# Design review: a nanobody against a Sigma-E family factor

Target, an RNA polymerase sigma-70 factor (Sigma-E family) from an unclassified Nocardioides, possibly a single domain: MGVKDSSTSQQAAEFTAFVRETGTQLHRAAMLLTGDHHATEDLTQAAYAKVFVHWRKVRRTENPLAYTRTVLLNTFLSHRRPRRSAEVPAEVTPPDTGHEPDPGQRVDLLAALRTLAPVDRAVVVHRYWEDRSVAETATDLGLTEAVVRTRARRALQRLRPLVDIPERTLP

Starting nanobody (VHH): QVQLQESGGGLVQAGGSLRLSCAASGSISSIVYMGWYRQAPGKQREFVAISLEEFNFYAGSVKGRFTISRDNAKNTVYLQMNSLEPEDTAVYYCNVGYGDDEYWGQGTQVTVSA

Predicted structure:
């Protein structure tokens, strides 16, 4: 007898267990991306809602967590895409606390990450906190490997003088 | 078998509110989830909201405007719909996961006039 498909109720229970198992990791990634508690909750909920809609398919993939991380990042980017060239979207400008720090000024990690453009922030978080390869990051974000390498290097160069954290957290 | 009784639909002006409810009765031993889907004319049924144990999830189009809640003592799920828009016009279906089975209500019409 082969493996039978799970019932809808069993798949829903499986999804709930998945949310419990992965919630801390997804919340951390969302907090690194957004830097804001409410935005983190909204982004995390949006990502899980999208995964739930497709759970029948996602539950059968090799790595449902990686799928969910990709959904999280793409959801983040879709809300923060720059408008046409004549406009500066409010989402890419830090709040009133957010004039750009001088390069030699140390700040906490979340503040440092907010100095990055959304795509650069997504790349560096995916590469170094989610531990995805250059090739995986390129595929997940719809970028070339060359662009991933360039954006990651630029993001790290900007972050390094701004943060006072252990070297193990930043490569 | 499980019987689902939906109520609370109707006609409302844009910007208005409605509260849908769905009570499950019959041979109930264990309800895994309760939720809402909707189907507009000529479109496929789409997810609206679900209550899964301690978690609630919403479609992006309704997040912030709709709130799902559950009364486990009454085996009843509610959908509070605020700031309704004409695009919310649809038949709303209660969906219940119970044991290994899934049940759907008959649907209740929600019509939002401009």
């Amino acid at each position: 007898m082969g493996v039978k498909d799970s019932s809808t109720s069993q798949q829903a229970a499986e999804f709930t267990a998945f949310v419990r198992e992965t919630g801390t990791q997804l919340h951390r990634a969302a907090m690194l991306l957004t830097g804001d508690h409410h935005a983190t909750e909204d982004l995390t909920q949006a990502a899980y809602a999208k995964v739930f809609v497709h759970w029948r398919k996602v539950r059968r993939t090799e790595n449902p967590l990686a799928y969910t991380r990709t959904v999280l990042l793409n959801t983040f980017l879709s809300h923060r895409r720059p408008r046409r060239s004549a406009e500066v979207p409010a989402e890419v400008t830090p709040p009133d606390t957010g004039h750009e720090p001088d390069p030699g000024q140390r700040v906490d990690l979340l503040a440092a990450l907010r100095t990055l453009a959304p795509v650069d922030r997504a790349v560096v978080v995916h590469r170094y906190w989610e531990d995805r390869s250059v090739a995986e990051t390129a595929t997940d974000l719809g970028l070339t490997e060359a662009v991933v390498r360039t954006r990651a290097r630029r993001a790290l160069q900007r972050l390094r003088p701004l943060v006072d954290i252990p070297e193990r957290t930043l490569p | 078998q499980v019987q689902l009784q939906e109520s609370g639909g109707g006609l409302v002006q844009a910007g208005g509110s409605l509260r849908l409810s769905c009570a499950a009765s019959g041979s109930i031993s264990s309800i895994v989830y309760m939720g809402w889907y909707r189907q507009a004319p000529g479109k496929q049924r789409e997810f609206v909201a679900i209550s899964l144990e301690e978690f609630n999830f919403y479609a992006g189009s309704v997040k912030g405007r709709f709130t799902i809640s559950r009364d486990n003592a009454k085996n009843t799920v509610y959908l509070q719909m605020n700031s309704l828009e004409p695009e919310d016009t649809a038949v709303y279906y209660c969906n219940v996961g119970y044991g290994d089975d899934e049940y759907w209500g008959q649907g209740t019409q929600v019509t939002v006039s401009a």

The site is mostly helical. One stretch of the target runs from Ser6 to Arg20 and includes Thr8, Ser9, Ala12, Phe15, Thr16 and Val19. Another supplies Asp42, Gln45, Tyr48, Ala49, Phe52 and Val53. The starting binder meets these with all three CDRs and part of its framework.

Every structure and effect described here comes from computer prediction, not from measurement. Numbering is sequential along each chain rather than by an antibody scheme. Each design makes its replacements in the parent, the best binder up to that point.

## 1. Leu52Ile

The Leu52Ile variant is thought to leave this binder better able to bind the target. Leucine at this CDR2 position lies against the target's Phe15 and Phe52, whereas isoleucine meets Ala12 and Thr16. The binder's Glu53 also gains a hydrogen bond to target Thr16. Branching closer to the backbone may suit this face of the helix. This design becomes the parent.

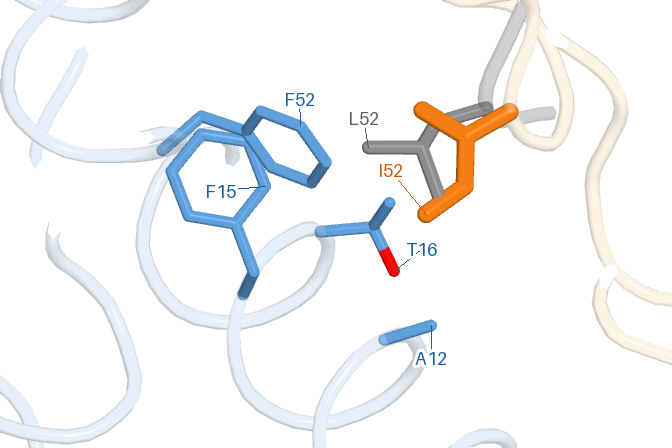
Leu52Ile, with the old side chain in gray, the new one in orange, and target Ala12, Phe15, Thr16 and Phe52 in blue. Only one of the repeated predictions is pictured each time, with dashes for its possible hydrogen bonds; the description keeps to bonds found in a majority of the models.

## 2. Tyr33Leu and Phe55Tyr

Together, Tyr33Leu and Phe55Tyr probably bind far more loosely than the parent. Tyr33 in CDR1 rests on target Thr8 and Ala12, and Phe55 in CDR2 covers target Thr16, Val19 and Arg20. The variant has no reliable predicted placement. Losing the first ring or adding a hydroxyl to the second could be responsible, and neither replacement is kept.

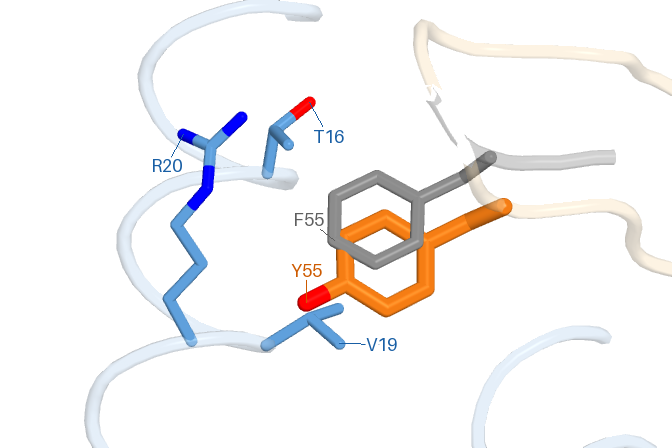
Phe55Tyr beside target Thr16, Val19 and Arg20.

## 3. Glu102Lys

Once Glu102Lys is in the sequence, predicted affinity is much lower. In the parent, this CDR3 glutamate simply leans on target Thr8; with lysine, the complex cannot be modelled with confidence. That modest contact does not explain so large a loss, though the charge reversal may disturb the loop. Glu102 stays.

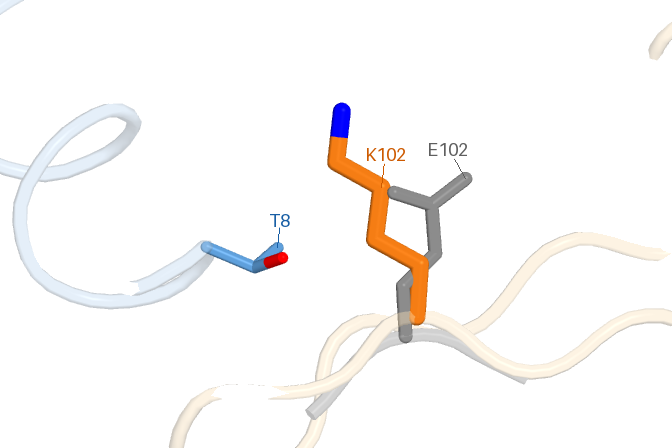
Glu102Lys laid onto the parent's pose, next to target Thr8.

## 4. Ser29Thr and Glu53Ser

In terms of predicted binding, Ser29Thr with Glu53Ser is an improvement over the parent. Neither residue at CDR1 position 29 makes lasting contact with the target. In CDR2, Glu53 has a hydrogen bond to target Thr16 and a salt bridge to Arg20. Serine still touches Thr16 and hydrogen-bonds to Arg20 instead.

That salt bridge therefore looks dispensable, perhaps because the binder's Glu54 already pairs with the arginine. The gain cannot be assigned to either replacement alone, and both are carried forward.

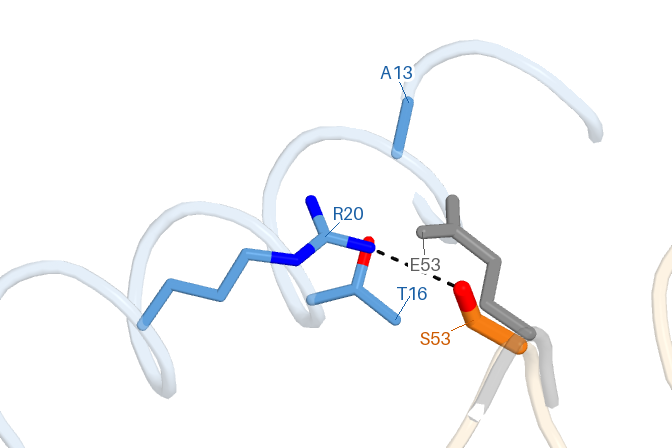
Glu53Ser with target Ala13, Thr16 and Arg20.

## 5. Glu54Gln

Glu54Gln is expected to leave the binder much less able to bind. The CDR2 glutamate forms a salt bridge with target Arg20, and the glutamine variant finds no dependable binding position. Glutamine has almost the same shape but no charge, which suggests that the ion pair is what matters. The parent is retained.

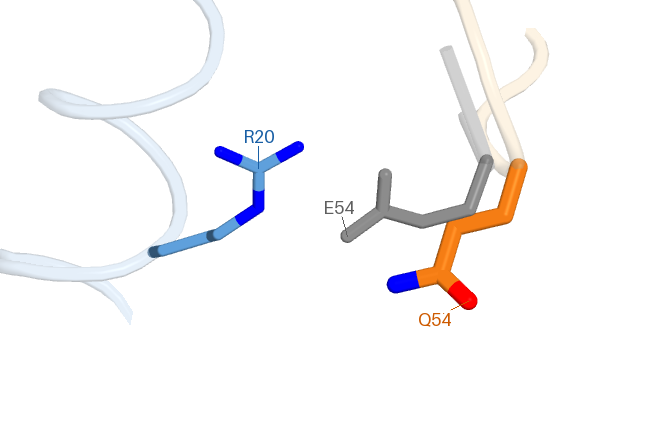
Glu54Gln laid onto the parent's pose, facing target Arg20.

## 6. Ser53Asp and Phe55Leu

Ser53Asp with Phe55Leu is probably far looser than the parent. The binder's Ser53 touches target Thr16 and hydrogen-bonds to Arg20, while Phe55 spans both of those and Val19. No trustworthy complex emerges for the variant. Leucine may cover too little of the helix, or aspartate may sit poorly beside the binder's Glu54. The effects cannot be separated, and both replacements are dropped.

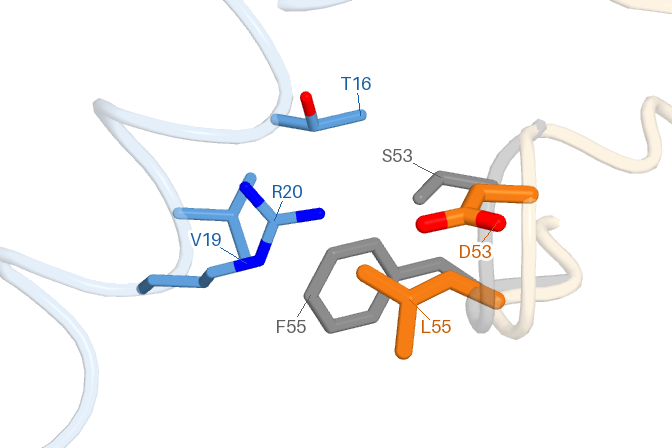
Ser53Asp and Phe55Leu laid onto the parent's pose, with target Thr16, Val19 and Arg20.

## 7. Ser30Asn

With Ser30Asn in the sequence, computed affinity is essentially unchanged. Neither serine nor asparagine at this CDR1 position engages the target consistently, so exchanging one small polar side chain for another plausibly matters little. The parent keeps Ser30.

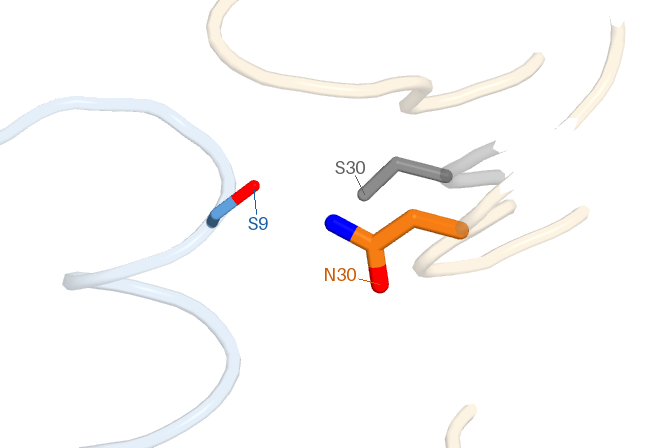
Ser30Asn, shown with target Ser9.

## 8. Ile52Leu

For predicted binding, Ile52Leu is a step backward from the parent. Isoleucine contacts target Ala12 and Thr16; the restored leucine keeps Ala12 and reaches Phe15 and Phe52, but leaves Thr16. The binder's Glu102 picks up target Thr8, yet Ser53 slips off Thr16 and Tyr58 loses its backbone hydrogen bond to target Gln45.

As in design 1, isoleucine appears to seat CDR2 better, even though leucine reaches more aromatic surface here. Ile52 stays.

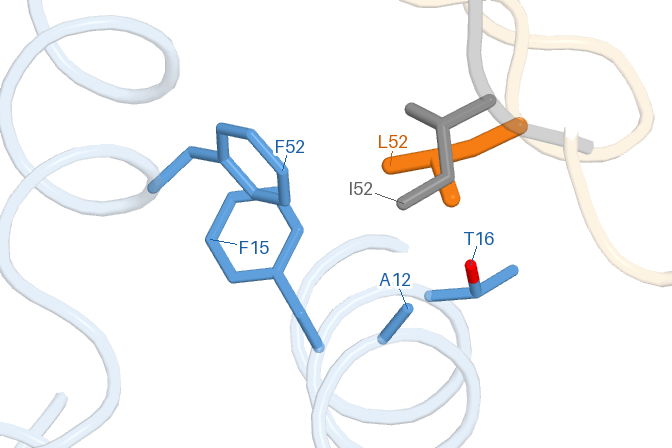
Ile52Leu among target Ala12, Phe15, Thr16 and Phe52.

## 9. Ile50Val

The Ile50Val variant is thought to be better able to bind the target. Both side chains at this CDR2 position pack against target Phe52, and with valine the binder's Ile52 reaches that ring too. Removing a methyl group may make room for the nonpolar residues to settle together. This design is the new parent.

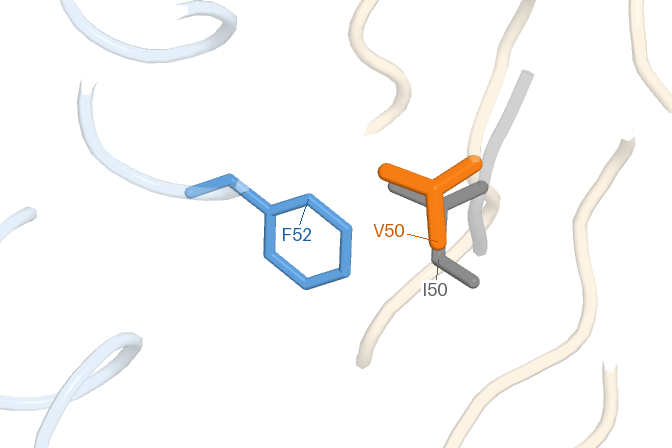
Ile50Val against target Phe52.

## 10. Gly97Ala

Gly97Ala probably binds much more loosely than the parent. This CDR3 glycine only grazes target Thr8, but the alanine variant has no convincing modelled position. There may be no room for a methyl group, or the loop may need a backbone shape that glycine allows. Gly97 is kept.

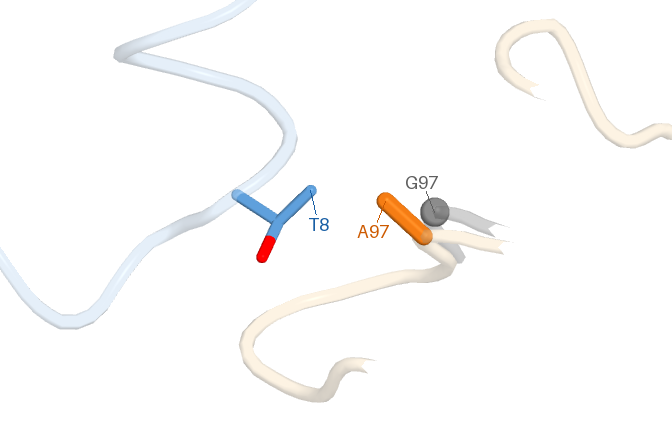
Gly97Ala laid onto the parent's pose, near target Thr8.

## 11. Tyr33Asp and Glu54Phe

Once Tyr33Asp and Glu54Phe are in place, expected affinity is far lower. The parent's Tyr33 now lies against target Thr8 and Phe52, and Glu54 pairs with target Arg20. The variant cannot be placed reliably. Design 5 suggests that losing the charge at position 54 could be enough, so this says little about Tyr33 alone. Neither replacement goes forward.

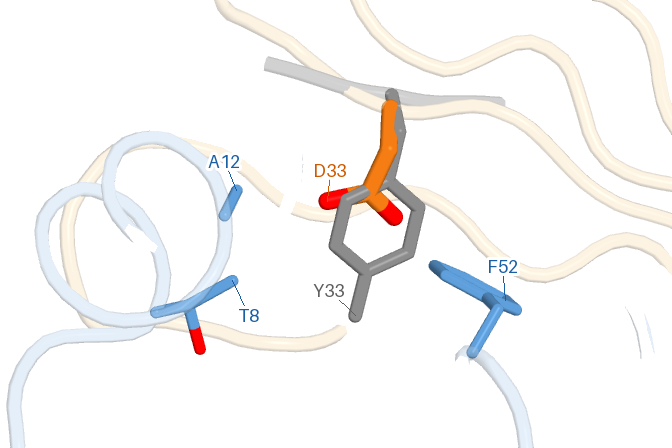
Tyr33Asp laid onto the parent's pose, with target Thr8, Ala12 and Phe52.

## 12. Phe57Ser

In terms of modelled binding, Phe57Ser is a large step backward. This CDR2 ring bridges the two stretches of the target, touching Phe15 and Val19 on one and Tyr48 and Ala49 on the other. With serine, the predicted arrangement becomes uncertain, presumably because a small polar group leaves that hydrophobic patch unfilled. Phe57 stays.

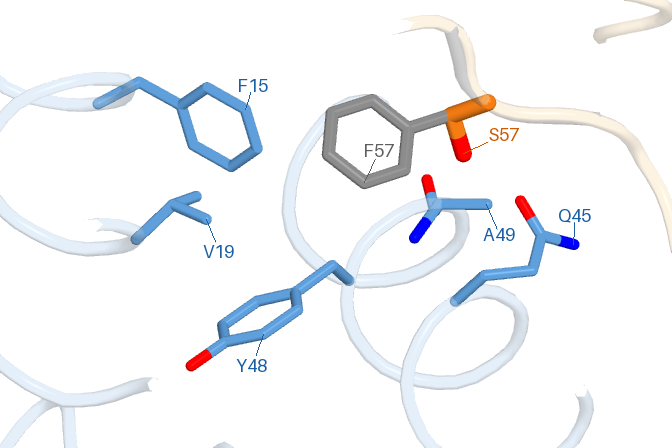
Phe57Ser laid onto the parent's pose, among target Phe15, Val19, Gln45, Tyr48 and Ala49.

## 13. Glu54Asn

Glu54Asn is predicted to leave the binder far less able to bind. The complex can still be modelled: asparagine hydrogen-bonds to target Arg20 in place of the salt bridge, and the binder's Val32 gains contact with target Ala12. These evidently do not compensate. Together with the glutamine result, this points to a need for negative charge, and Glu54 is retained.

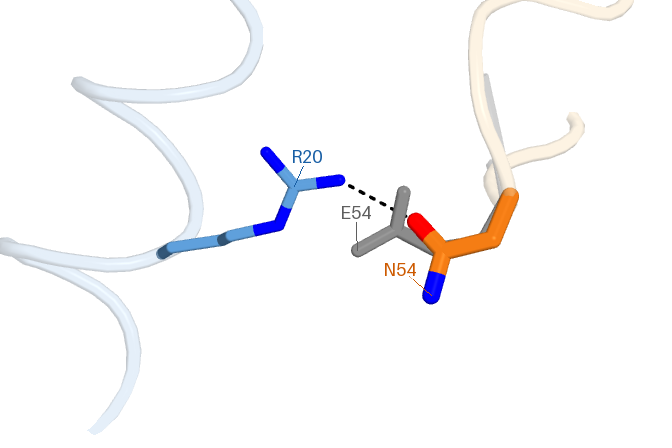
Glu54Asn facing target Arg20.

## 14. Tyr58Trp

Tyr58Trp is probably indistinguishable from the parent in binding. Tryptophan keeps this CDR2 position's backbone hydrogen bond to target Gln45 and adds further hydrogen bonding and packing there. Meanwhile, the binder's framework Lys63 shifts its packing from Gln45 to target Asp42. The changes may cancel out, or the backbone bond may be all that counts. The parent keeps Tyr58.

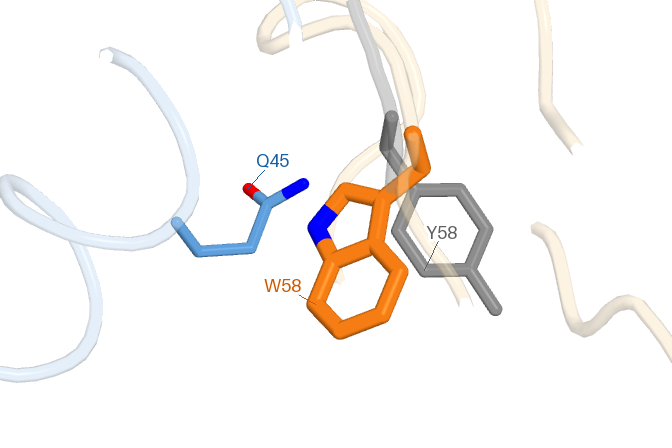
Tyr58Trp beside target Gln45.

## 15. Phe57Asp and Asp100Pro

With Phe57Asp and Asp100Pro in the sequence, predicted affinity is much lower. Phe57 occupies the target's hydrophobic patch. Asp100 in CDR3 rests on and hydrogen-bonds to target Ser7, and forms backbone hydrogen bonds with Thr8. The variant yields no credible complex.

Aspartate would put a charge against nonpolar surface, and proline has no backbone NH to donate. Either could hurt, although design 12 suggests that losing the ring is sufficient. Both are discarded.

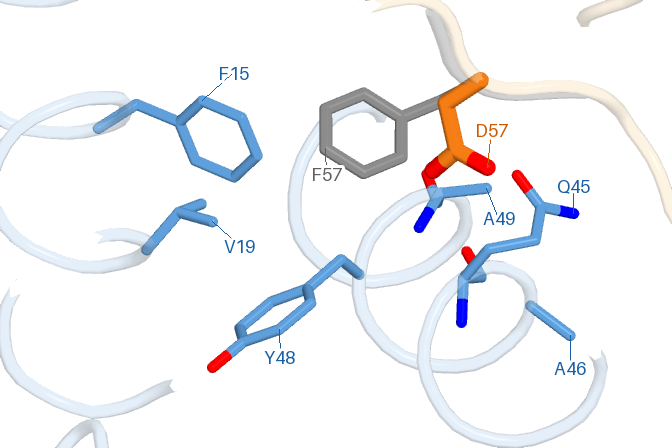
Phe57Asp laid onto the parent's pose, with target Phe15, Val19, Gln45, Ala46, Tyr48 and Ala49.

## 16. Phe57Trp

For computed binding, Phe57Trp is a step backward from the parent. Tryptophan still meets target Phe15, Val19 and Tyr48, but trades Ala49 for Gln45. The binder's Ile52 loses target Ala12 and Thr16, and Ser53 also comes off Thr16. In CDR3, Asp101 gains a backbone hydrogen bond to target Ser9, and Glu102 packs against and hydrogen-bonds to Thr8.

The larger ring seems to preserve much of the hydrophobic contact while nudging CDR2 away from the helix. Phe57 stays.

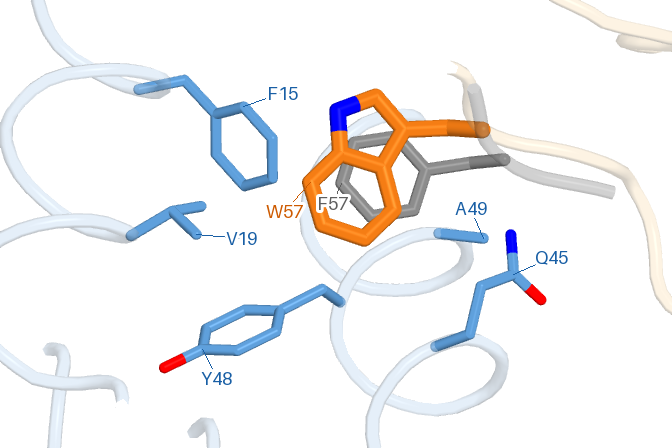
Phe57Trp among target Phe15, Val19, Gln45, Tyr48 and Ala49.

## 17. Ser53Gly

The Ser53Gly variant is thought to be about as able to bind as the parent. Glycine gives up serine's hydrogen bond to target Arg20 and only brushes Thr16. Those side-chain contacts thus appear to contribute little, unless added flexibility offsets their loss. Ser53 is kept.

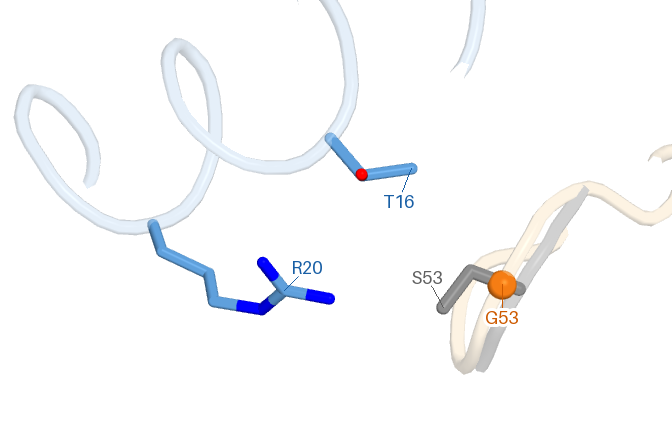
Ser53Gly with target Thr16 and Arg20.

## The resulting binder

The best overall is design 9, which carries Ser29Thr, Ile50Val, Leu52Ile and Glu53Ser. It is predicted to bind far better than the starting nanobody, with a confidently modelled interface.

Final sequence: QVQLQESGGGLVQAGGSLRLSCAASGSITSIVYMGWYRQAPGKQREFVAVSISEFNFYAGSVKGRFTISRDNAKNTVYLQMNSLEPEDTAVYYCNVGYGDDEYWGQGTQVTVSA

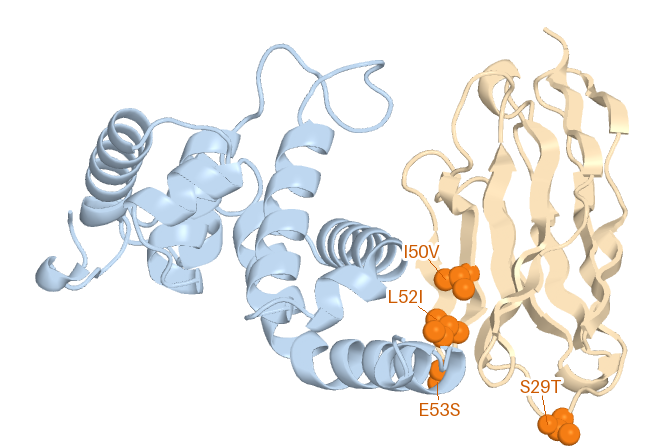
The whole final complex, with the target in pale blue, the binder in pale orange and side chains that differ from the start as orange spheres.

## What this target wants

The predictions favor a closely fitted hydrophobic CDR2 with a negative charge beside it. Binder position 57 suits phenylalanine, which spans target Phe15, Val19, Tyr48 and Ala49; serine is much poorer and tryptophan appears too bulky. Position 54 favors glutamate opposite target Arg20, and neutral amides do not substitute. Valine at 50 and isoleucine at 52 are preferred around target Phe52, with Ile52 also reaching Ala12, Phe15 and Thr16.

The binder's Tyr33 and Phe55 add aromatic packing and are prudent to keep, though each is changed only alongside another replacement. Framework Phe47, on target Phe52 and Val53, and Lys63, paired with target Asp42, are untested. In CDR3, Gly99 and Asp100 hold target Ser7 to Ser9, largely through backbone hydrogen bonds. Alanine at 97 and lysine at 102 are both strongly disfavored, despite how little those positions touch the target.

There is some latitude at binder positions 30, 53 and 58, where asparagine, glycine and tryptophan respectively are tolerated. The predictions mainly warn against removing the charge at 54, resizing the ring at 57, and assuming that extra contacts mean tighter binding.